User: Which surface of the target, a Streptomyces isoprenylcysteine carboxylmethyltransferase family protein, does this 67-residue minibinder cover?

Target: MNRTARRRRPLTRVTAAATATHAFFELAAGVGMPLASLLGPFTAASAWAVGTATAWRAGGTWPSRDDPAFAVLNGVSLAAVIAHLTGWPRRRTRLGLPWLTDCEGLGPRLMPYYNPILYVSGTAAVAALLLENESAPRRLPLLAPALVPLLVAAQRAEHRRLKAIAAARPGWWNRRLVEAGHFARHHG

Starting binder: LRARDDDDADEVADAIADKFLDLPFFLISKFLSGANGDGDGDDDDADGFSDEEFEFMDAWLRSLAAL

Co-folded model of the target and the binder:
């Protein structure tokens, strides 16, 4: 009804912030980050920082007629979480929920922090799609399940590129991948 | 008692959002410190995070769980 009224969208802002936190967690841990295989670590980090700040500000100020843009953001974020939880080694909790045991070379010691970040992002994205993106087309949330196979493939392809970069040009930002890259070259 | 209304849900979401501002600033700072070569060349933490950094993330996780 009030399509020109400004909206706060706190759940969308949680989604944006938690998705960025997931990406920066990977960067800080030394396994690269999404897009770093194509852009390098500094450009990728800048793109994530600027994009997140933009989404955060826009999510809290833009009118309801712009809900479709935030539904895309929330749907893509949800699909990315599902792609992580289905594309990497996991165990099941007592509730039957997947809990990653390793992801992208992060190792098991980091999983107590990484899993909550993913689950907050995914839960906020679902809640935002239901409660904050009301003027978006009803079929737009179907984007999330449609993207999951693509994102699984993209995550694996990027991980392979990041390992190759770590083998060829090791640095602080890919330090956890260096042994993995050496192993791959020596053992096939 | 009564169901939570929209104002209560928004307050919880805002509190969660604030927690997710603290952690990425910490993570960006860690990346920039290492990229600057300012890490004194002793970046030999077993998991790439120092004990102090794990303590920060533990505290962050506990504060998030308290919401």
């Amino acid at each position: 009804m009030n399509r020109t009224a400004r909206r706060r969208r706190p759940l969308t802002r949680v989604t944006a912030a938690a998705t960025a936190t997931h990406a920066f967690f990977e960067l800080a841990a030394g396994v690269g980050m999404p897009l770093a295989s194509l852009l390098g670590p500094f450009t990728a980090a800048s793109a994530w920082a600027v994009g997140t700040a933009t989404a955060w500000r826009a999510g809290g100020t833009w009118p309801s007629r712009d809900d479709p843009a935030f539904a895309v953001l929330n749907g893509v974020s949800l699909a990315a979480v599902i792609a992580h939880l289905t594309g990497w080694p996991r165990r099941r909790t007592r509730l039957g929920l997947p809990w990653l045991t390793d992801c992208e070379g992060l190792g098991p010691r980091l999983m107590p922090y990484y899993n909550p970040i993913l689950y907050v992002s995914g839960t906020a994205a679902v809640a935002a799609l239901l409660l904050e993106n009301e003027s978006a087309p009803r079929r737009l949330p179907l984007l999330a399940p449609a993207l999951v196979p693509l994102l699984v493939a993209a995550q694996r392809a990027e991980h392979r590129r990041l390992k190759a970069i770590a083998a060829a040009r090791p640095g602080w930002w890919n330090r956890r991948l260096v042994e993995a890259g050496h192993f791959a070259r020596h053992h096939g | 008692l009564r169901a939570r209304d929209d104002d209560d849900a928004d307050e919880v979401a805002d509190a969660i959002a604030d927690k997710f501002l603290d952690l990425p600033f910490f993570l960006i700072s860690k990346f920039l410190s290492g990229a600057n070569g300012d890490g004194d060349g002793d970046d030999d933490d077993a998991d790439g995070f120092s004990d102090e950094e794990f303590e920060f993330m533990d505290a962050w996780l506990r504060s998030l769980a308290a919401l």

Expert: Its two helices and connecting loop cover a largely helical, nonpolar surface bordered by arginines. Every structure here, and every gain, loss or tie, is computed rather than measured. Three-letter names denote target residues unless marked as the binder's.

User: The first round changes lysine 30 to valine, glycine 34 to methionine and tryptophan 60 to isoleucine. The originals touch Ala28, graze Trp172 and touch Ile117, respectively. What is your verdict?

Expert: Very unfavourable; predicted binding plunges. No reliable pose emerges, so contacts cannot explain why.

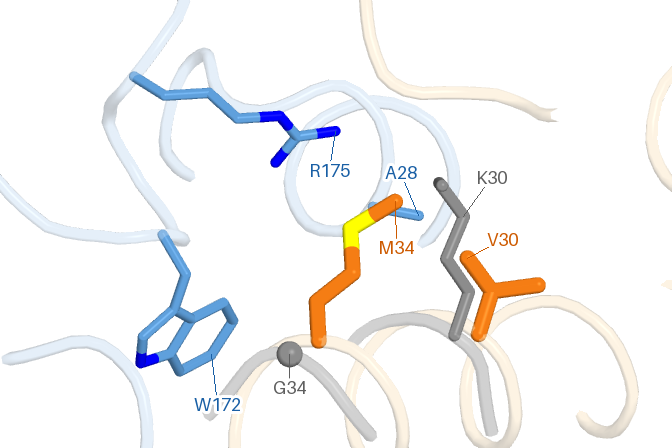
Lysine 30 to valine and glycine 34 to methionine near Ala28 and Trp172, with old side chains gray, new ones orange and target residues blue. Dashes in these pictures mark polar contacts in a single prediction; some don't hold up in repeat predictions, and the text doesn't count them.

User: How do leucine 61 to alanine and leucine 64 to phenylalanine alter the interaction? The first leucine contacts Tyr113 and Pro116; the second brushes Val120.

Expert: The predicted interaction is diminished. Neither replacement holds a contact, and binder Trp60 leaves Ile117. Alanine is probably too short to reach.

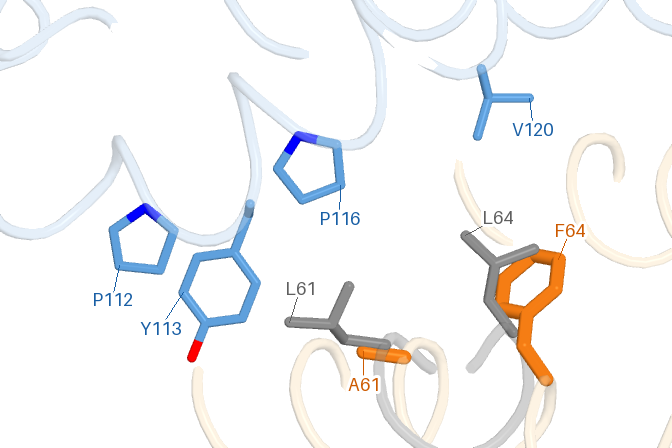
Leucine 61 to alanine and leucine 64 to phenylalanine near Tyr113, Pro116 and Val120.

User: Any benefit from phenylalanine 20 to methionine, glycine 34 to arginine and aspartate 45 to serine? The phenylalanine sits among Ala17, Ala18, Thr21, Ile117 and Val120, glycine grazes Trp172, and aspartate lacks a lasting partner.

Expert: Yes, a predicted benefit, and all three carry forward. Methionine keeps those neighbours and adds a backbone hydrogen bond to Thr21, arginine lies against Trp172 despite nearby Arg175, and serine stays free. Methionine's flexibility or arginine's reach may help.

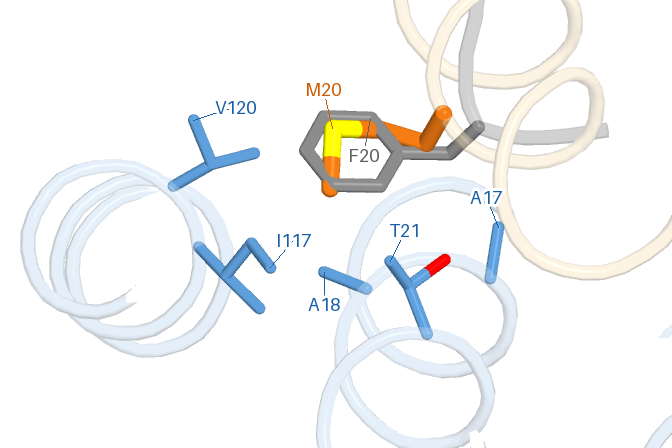
Phenylalanine 20 to methionine among Ala17, Thr21 and Ile117.

User: On that design, how would you judge arginine 34 to asparagine, aspartate 43 to glutamate and aspartate 58 to proline? Position 34 meets Trp172, 43 is free, and 58 hydrogen-bonds to Tyr113.

Expert: Strongly unfavourable for predicted binding, with no dependable pose. Proline, lacking a backbone amide hydrogen, may disrupt the second helix.

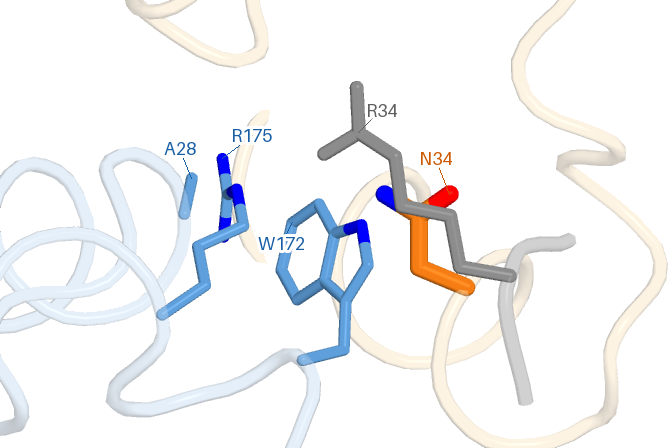
Arginine 34 to asparagine near Trp172 and Arg175.

User: State the effect of phenylalanine 54 to lysine and leucine 61 to isoleucine. The ring rests on Arg109, Leu110 and Tyr113, the leucine on Tyr113 and Pro116.

Expert: The modelled interaction is greatly diminished. Both replacements pack only against Tyr113, and Arg109 probably repels the lysine.

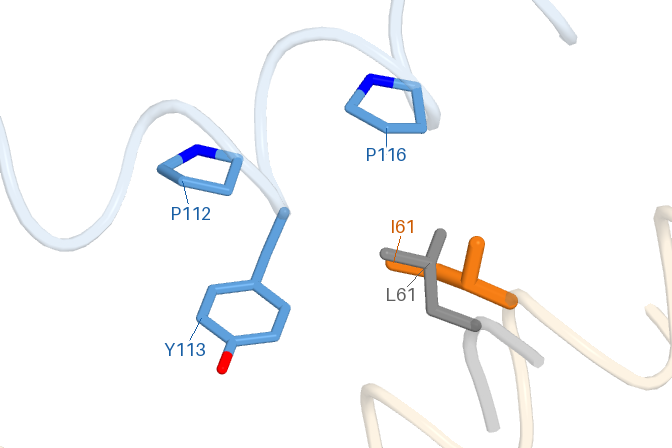
Leucine 61 to isoleucine near Tyr113 and Pro116.

User: Any gain from arginine 34 to glutamate, at Trp172, with phenylalanine 49 to tyrosine? That loop ring touches Phe25, Ala28, Ala29 and Leu110.

Expert: None; they are a large predicted liability. Glutamate forms a salt bridge with Arg175, and tyrosine hydrogen-bonds to Ala29's backbone but loses Phe25 and Ala28. The polar bonds apparently cannot replace that packing.

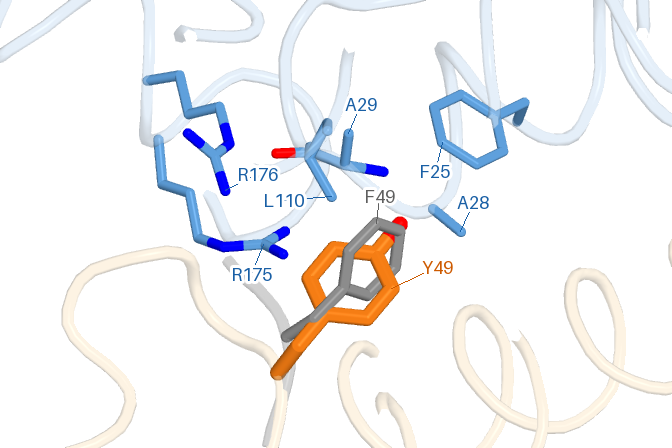
Phenylalanine 49 to tyrosine near Phe25, Ala29 and Leu110.

User: Do leucine 21 to alanine, phenylalanine 31 to tyrosine and phenylalanine 49 to lysine improve complementarity? Position 21 contacts Ala17 and Trp56, 31 contacts Leu27 and Trp172, and 49 occupies the Leu110 patch.

Expert: No, predicted binding worsens sharply, leaving no convincing pose. Shrinking one nonpolar contact and charging another are plausible causes.

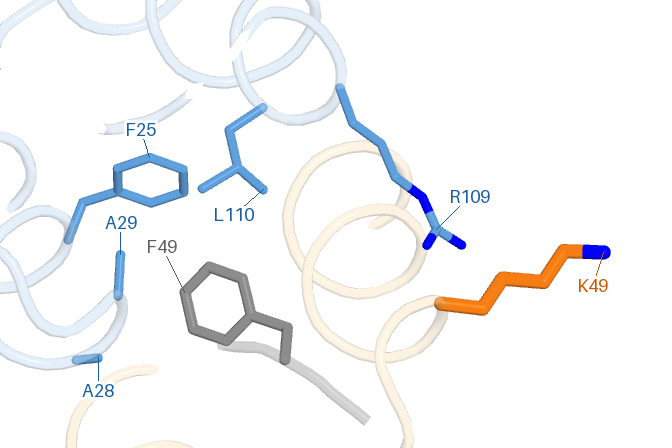
Phenylalanine 49 to lysine, overlaid on the earlier pose, near Phe25 and Leu110.

User: What is your verdict on leucine 27 to phenylalanine, aspartate 47 to glutamate and glycine 48 to glutamate? Leucine touches Phe25 and Ala28; the others make backbone hydrogen bonds to Arg176 and Arg175, respectively.

Expert: Unfavourable; computed binding drops steeply. Positions 27 and 47 keep their partners, but 48 loses its bond, which may require glycine's backbone freedom.

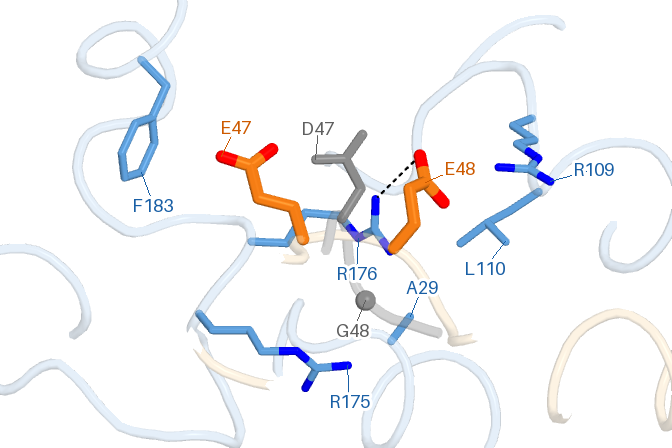
Aspartate 47 and glycine 48 to glutamate near Arg109, Arg175 and Arg176.

User: How do aspartate 18 to methionine, phenylalanine 31 to valine and aspartate 58 to isoleucine affect the interaction? Position 18 skims Trp56, 31 meets Leu27 and Trp172, and 58 bonds to Tyr113.

Expert: It is predicted to weaken. Methionine settles against Trp56 and valine adds Ala28, but isoleucine cannot hydrogen-bond to Tyr113, possibly outweighing those gains.

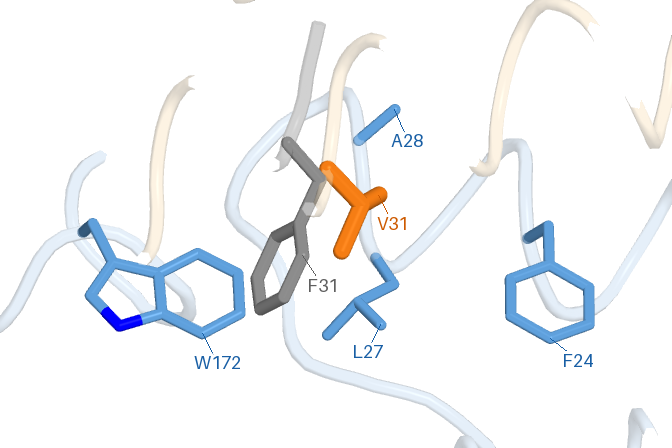
Phenylalanine 31 to valine near Leu27, Ala28 and Trp172.

User: Any benefit from arginine 34 to tryptophan and phenylalanine 54 to glutamate? Arginine touches Trp172; phenylalanine spans Arg109, Leu110 and Tyr113.

Expert: None; the pair is a predicted liability. Tryptophan adds Phe42 and Trp173, while glutamate makes only a salt bridge with Arg109. Losing the ring's packing likely costs more than these bring.

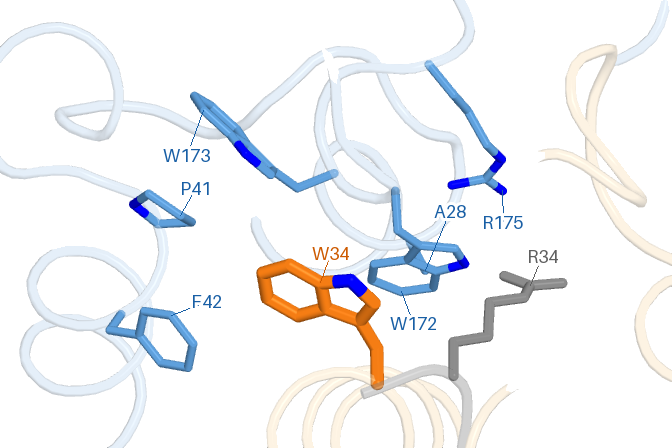
Arginine 34 to tryptophan near Phe42, Trp172 and Trp173.

User: Is the fit improved by methionine 20 to isoleucine, between Thr21 and Ile117, with phenylalanine 49 to tyrosine, on the Leu110 patch?

Expert: No, predicted binding is far worse, and the pose is uncertain. Tyrosine again accompanies a loss, though branched isoleucine could also fit poorly.

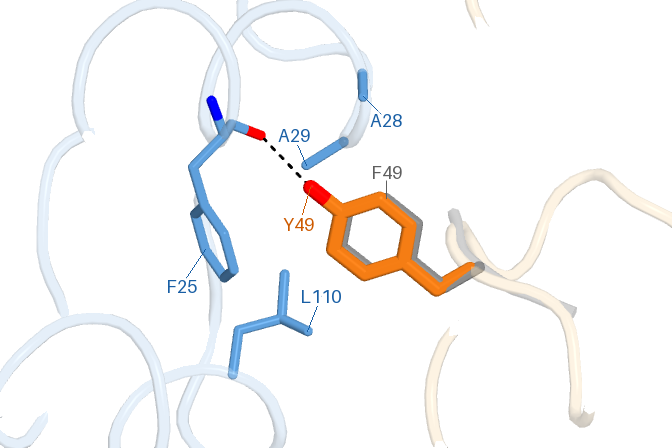
Phenylalanine 49 to tyrosine near Phe25, Ala28 and Leu110.

User: How would you judge isoleucine 28 to glutamine, arginine 34 to glycine and aspartate 58 to asparagine? Their partners are Phe24, Trp172 and Tyr113, respectively.

Expert: Very unfavourable for modelled binding. Glutamine and asparagine keep their contacts, glycine scarcely reaches Trp172, and binder Met20 loses Ala17 and Ile117. Weaker nonpolar packing may be responsible.

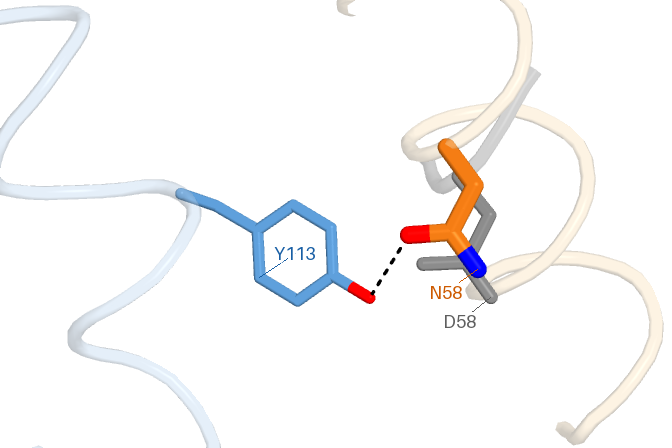
Aspartate 58 to asparagine beside Tyr113.

User: State the effect of phenylalanine 54 to methionine and aspartate 58 to alanine, both currently against Tyr113.

Expert: The computed interaction is diminished. Methionine retains the ring's partners, but alanine loses the Tyr113 hydrogen bond, and binder Asp47 its bond to Arg176. Either loss could matter.

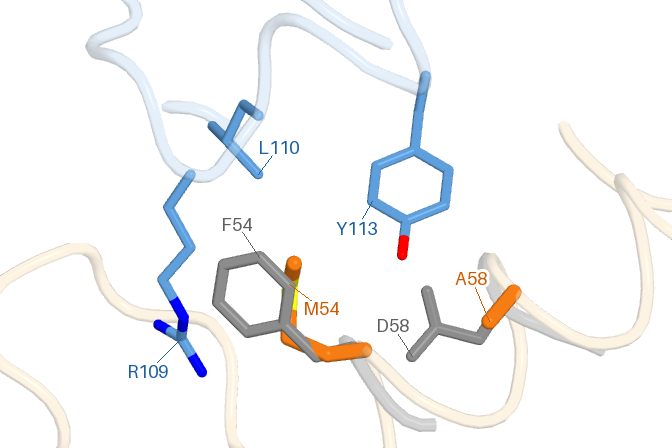
Phenylalanine 54 to methionine and aspartate 58 to alanine near Arg109, Leu110 and Tyr113.

User: Any gain from aspartate 14 to tyrosine, leucine 21 to lysine and aspartate 47 to glutamate? Position 14 pairs with Arg8, 21 touches Ala17 and Trp56, and 47 bonds to Arg176.

Expert: None; they are a major predicted liability. Glutamate gains a salt bridge with Arg109, but tyrosine trades the Arg8 bridge for packing and lysine disengages. Those losses probably dominate.

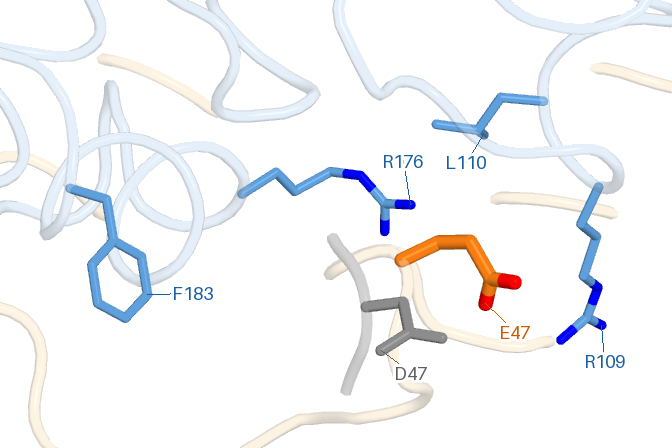
Aspartate 47 to glutamate near Arg109, Leu110 and Arg176.

User: Do phenylalanine 31 to tyrosine and arginine 34 to asparagine improve complementarity? Both originals touch Trp172, and the ring also meets Leu27.

Expert: No, predicted binding is about the same, so neither is kept. Those contacts persist, suggesting this edge tolerates polar groups.

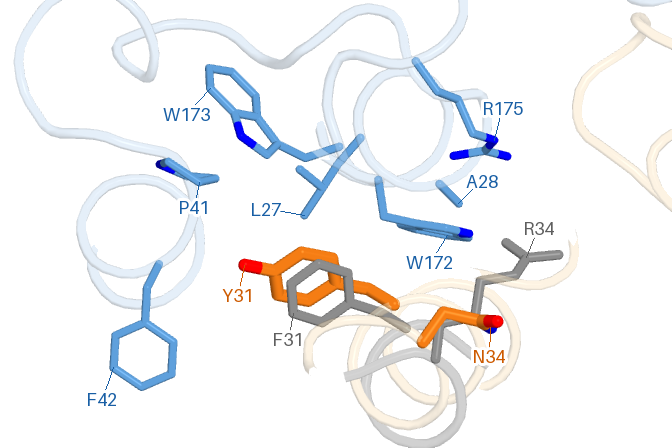
Phenylalanine 31 to tyrosine and arginine 34 to asparagine near Leu27 and Trp172.

User: Your verdict on leucine 21 to alanine, leucine 23 to glutamate and isoleucine 28 to valine? Their contacts include Trp56, Thr21 and Phe24, respectively.

Expert: Unfavourable; predicted binding falls heavily, without a trustworthy pose. Together they probably strip too much of the first helix's nonpolar face.

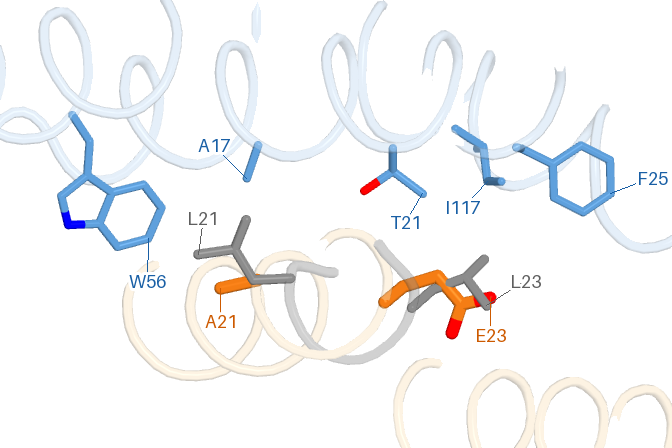
Leucine 23 to glutamate and leucine 21 to alanine near Thr21 and Trp56.

User: How do proline 24 to threonine and aspartate 47 to alanine alter the interaction? Proline rests on Thr21 and Phe24; aspartate makes a backbone hydrogen bond to Arg176.

Expert: The predicted interaction is enhanced, making this the best design so far. Threonine hydrogen-bonds to Thr21's side chain and backbone, while alanine nestles against Arg109 and Leu110. Removing proline may also relax the helix, but neither change can be credited alone.

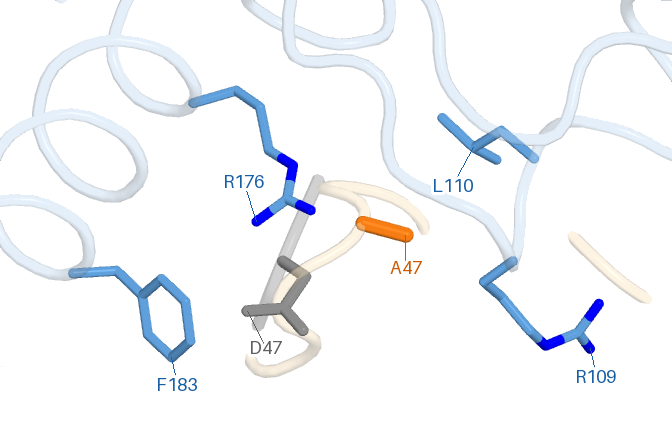
Aspartate 47 to alanine near Arg109, Leu110 and Arg176.

User: Which design is best overall?

Expert: The one carrying binder Met20, Thr24, Arg34, Ser45 and Ala47: LRARDDDDADEVADAIADKMLDLTFFLISKFLSRANGDGDGDDDSAAGFSDEEFEFMDAWLRSLAAL

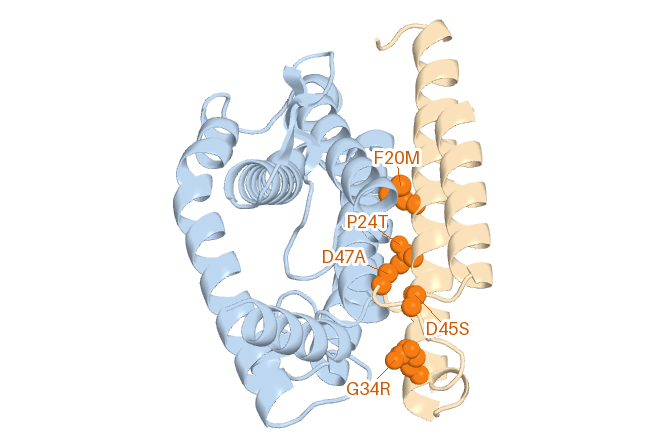
The final complex, with the target pale blue, the binder pale orange and changed side chains as orange spheres.

User: What does this target want from a binder?

Expert: The predictions favour broad nonpolar packing with a few well-placed polar bonds, though grouped changes leave individual preferences tentative.

On the binder's first helix, they favour methionine at 20 between Thr21 and Ile117, threonine at 24 bonding to Thr21, and nonpolar side chains at 21, 23, 27 and 28. Aspartate at 14 pairs with Arg8, while an aromatic ring at 31 and arginine or asparagine at 34 suit Trp172.

In the loop, they favour alanine at 47, glycine at 48 and phenylalanine at 49. On the second helix, phenylalanine at 54, aspartate at 58 and leucine at 61 surround Tyr113.

They disfavour charges at 21, 23, 49 and 54, tyrosine at 49, proline at 58, and shortening the leucines at 21 and 61. Above all, they argue against giving up nonpolar packing for a salt bridge to the bordering arginines.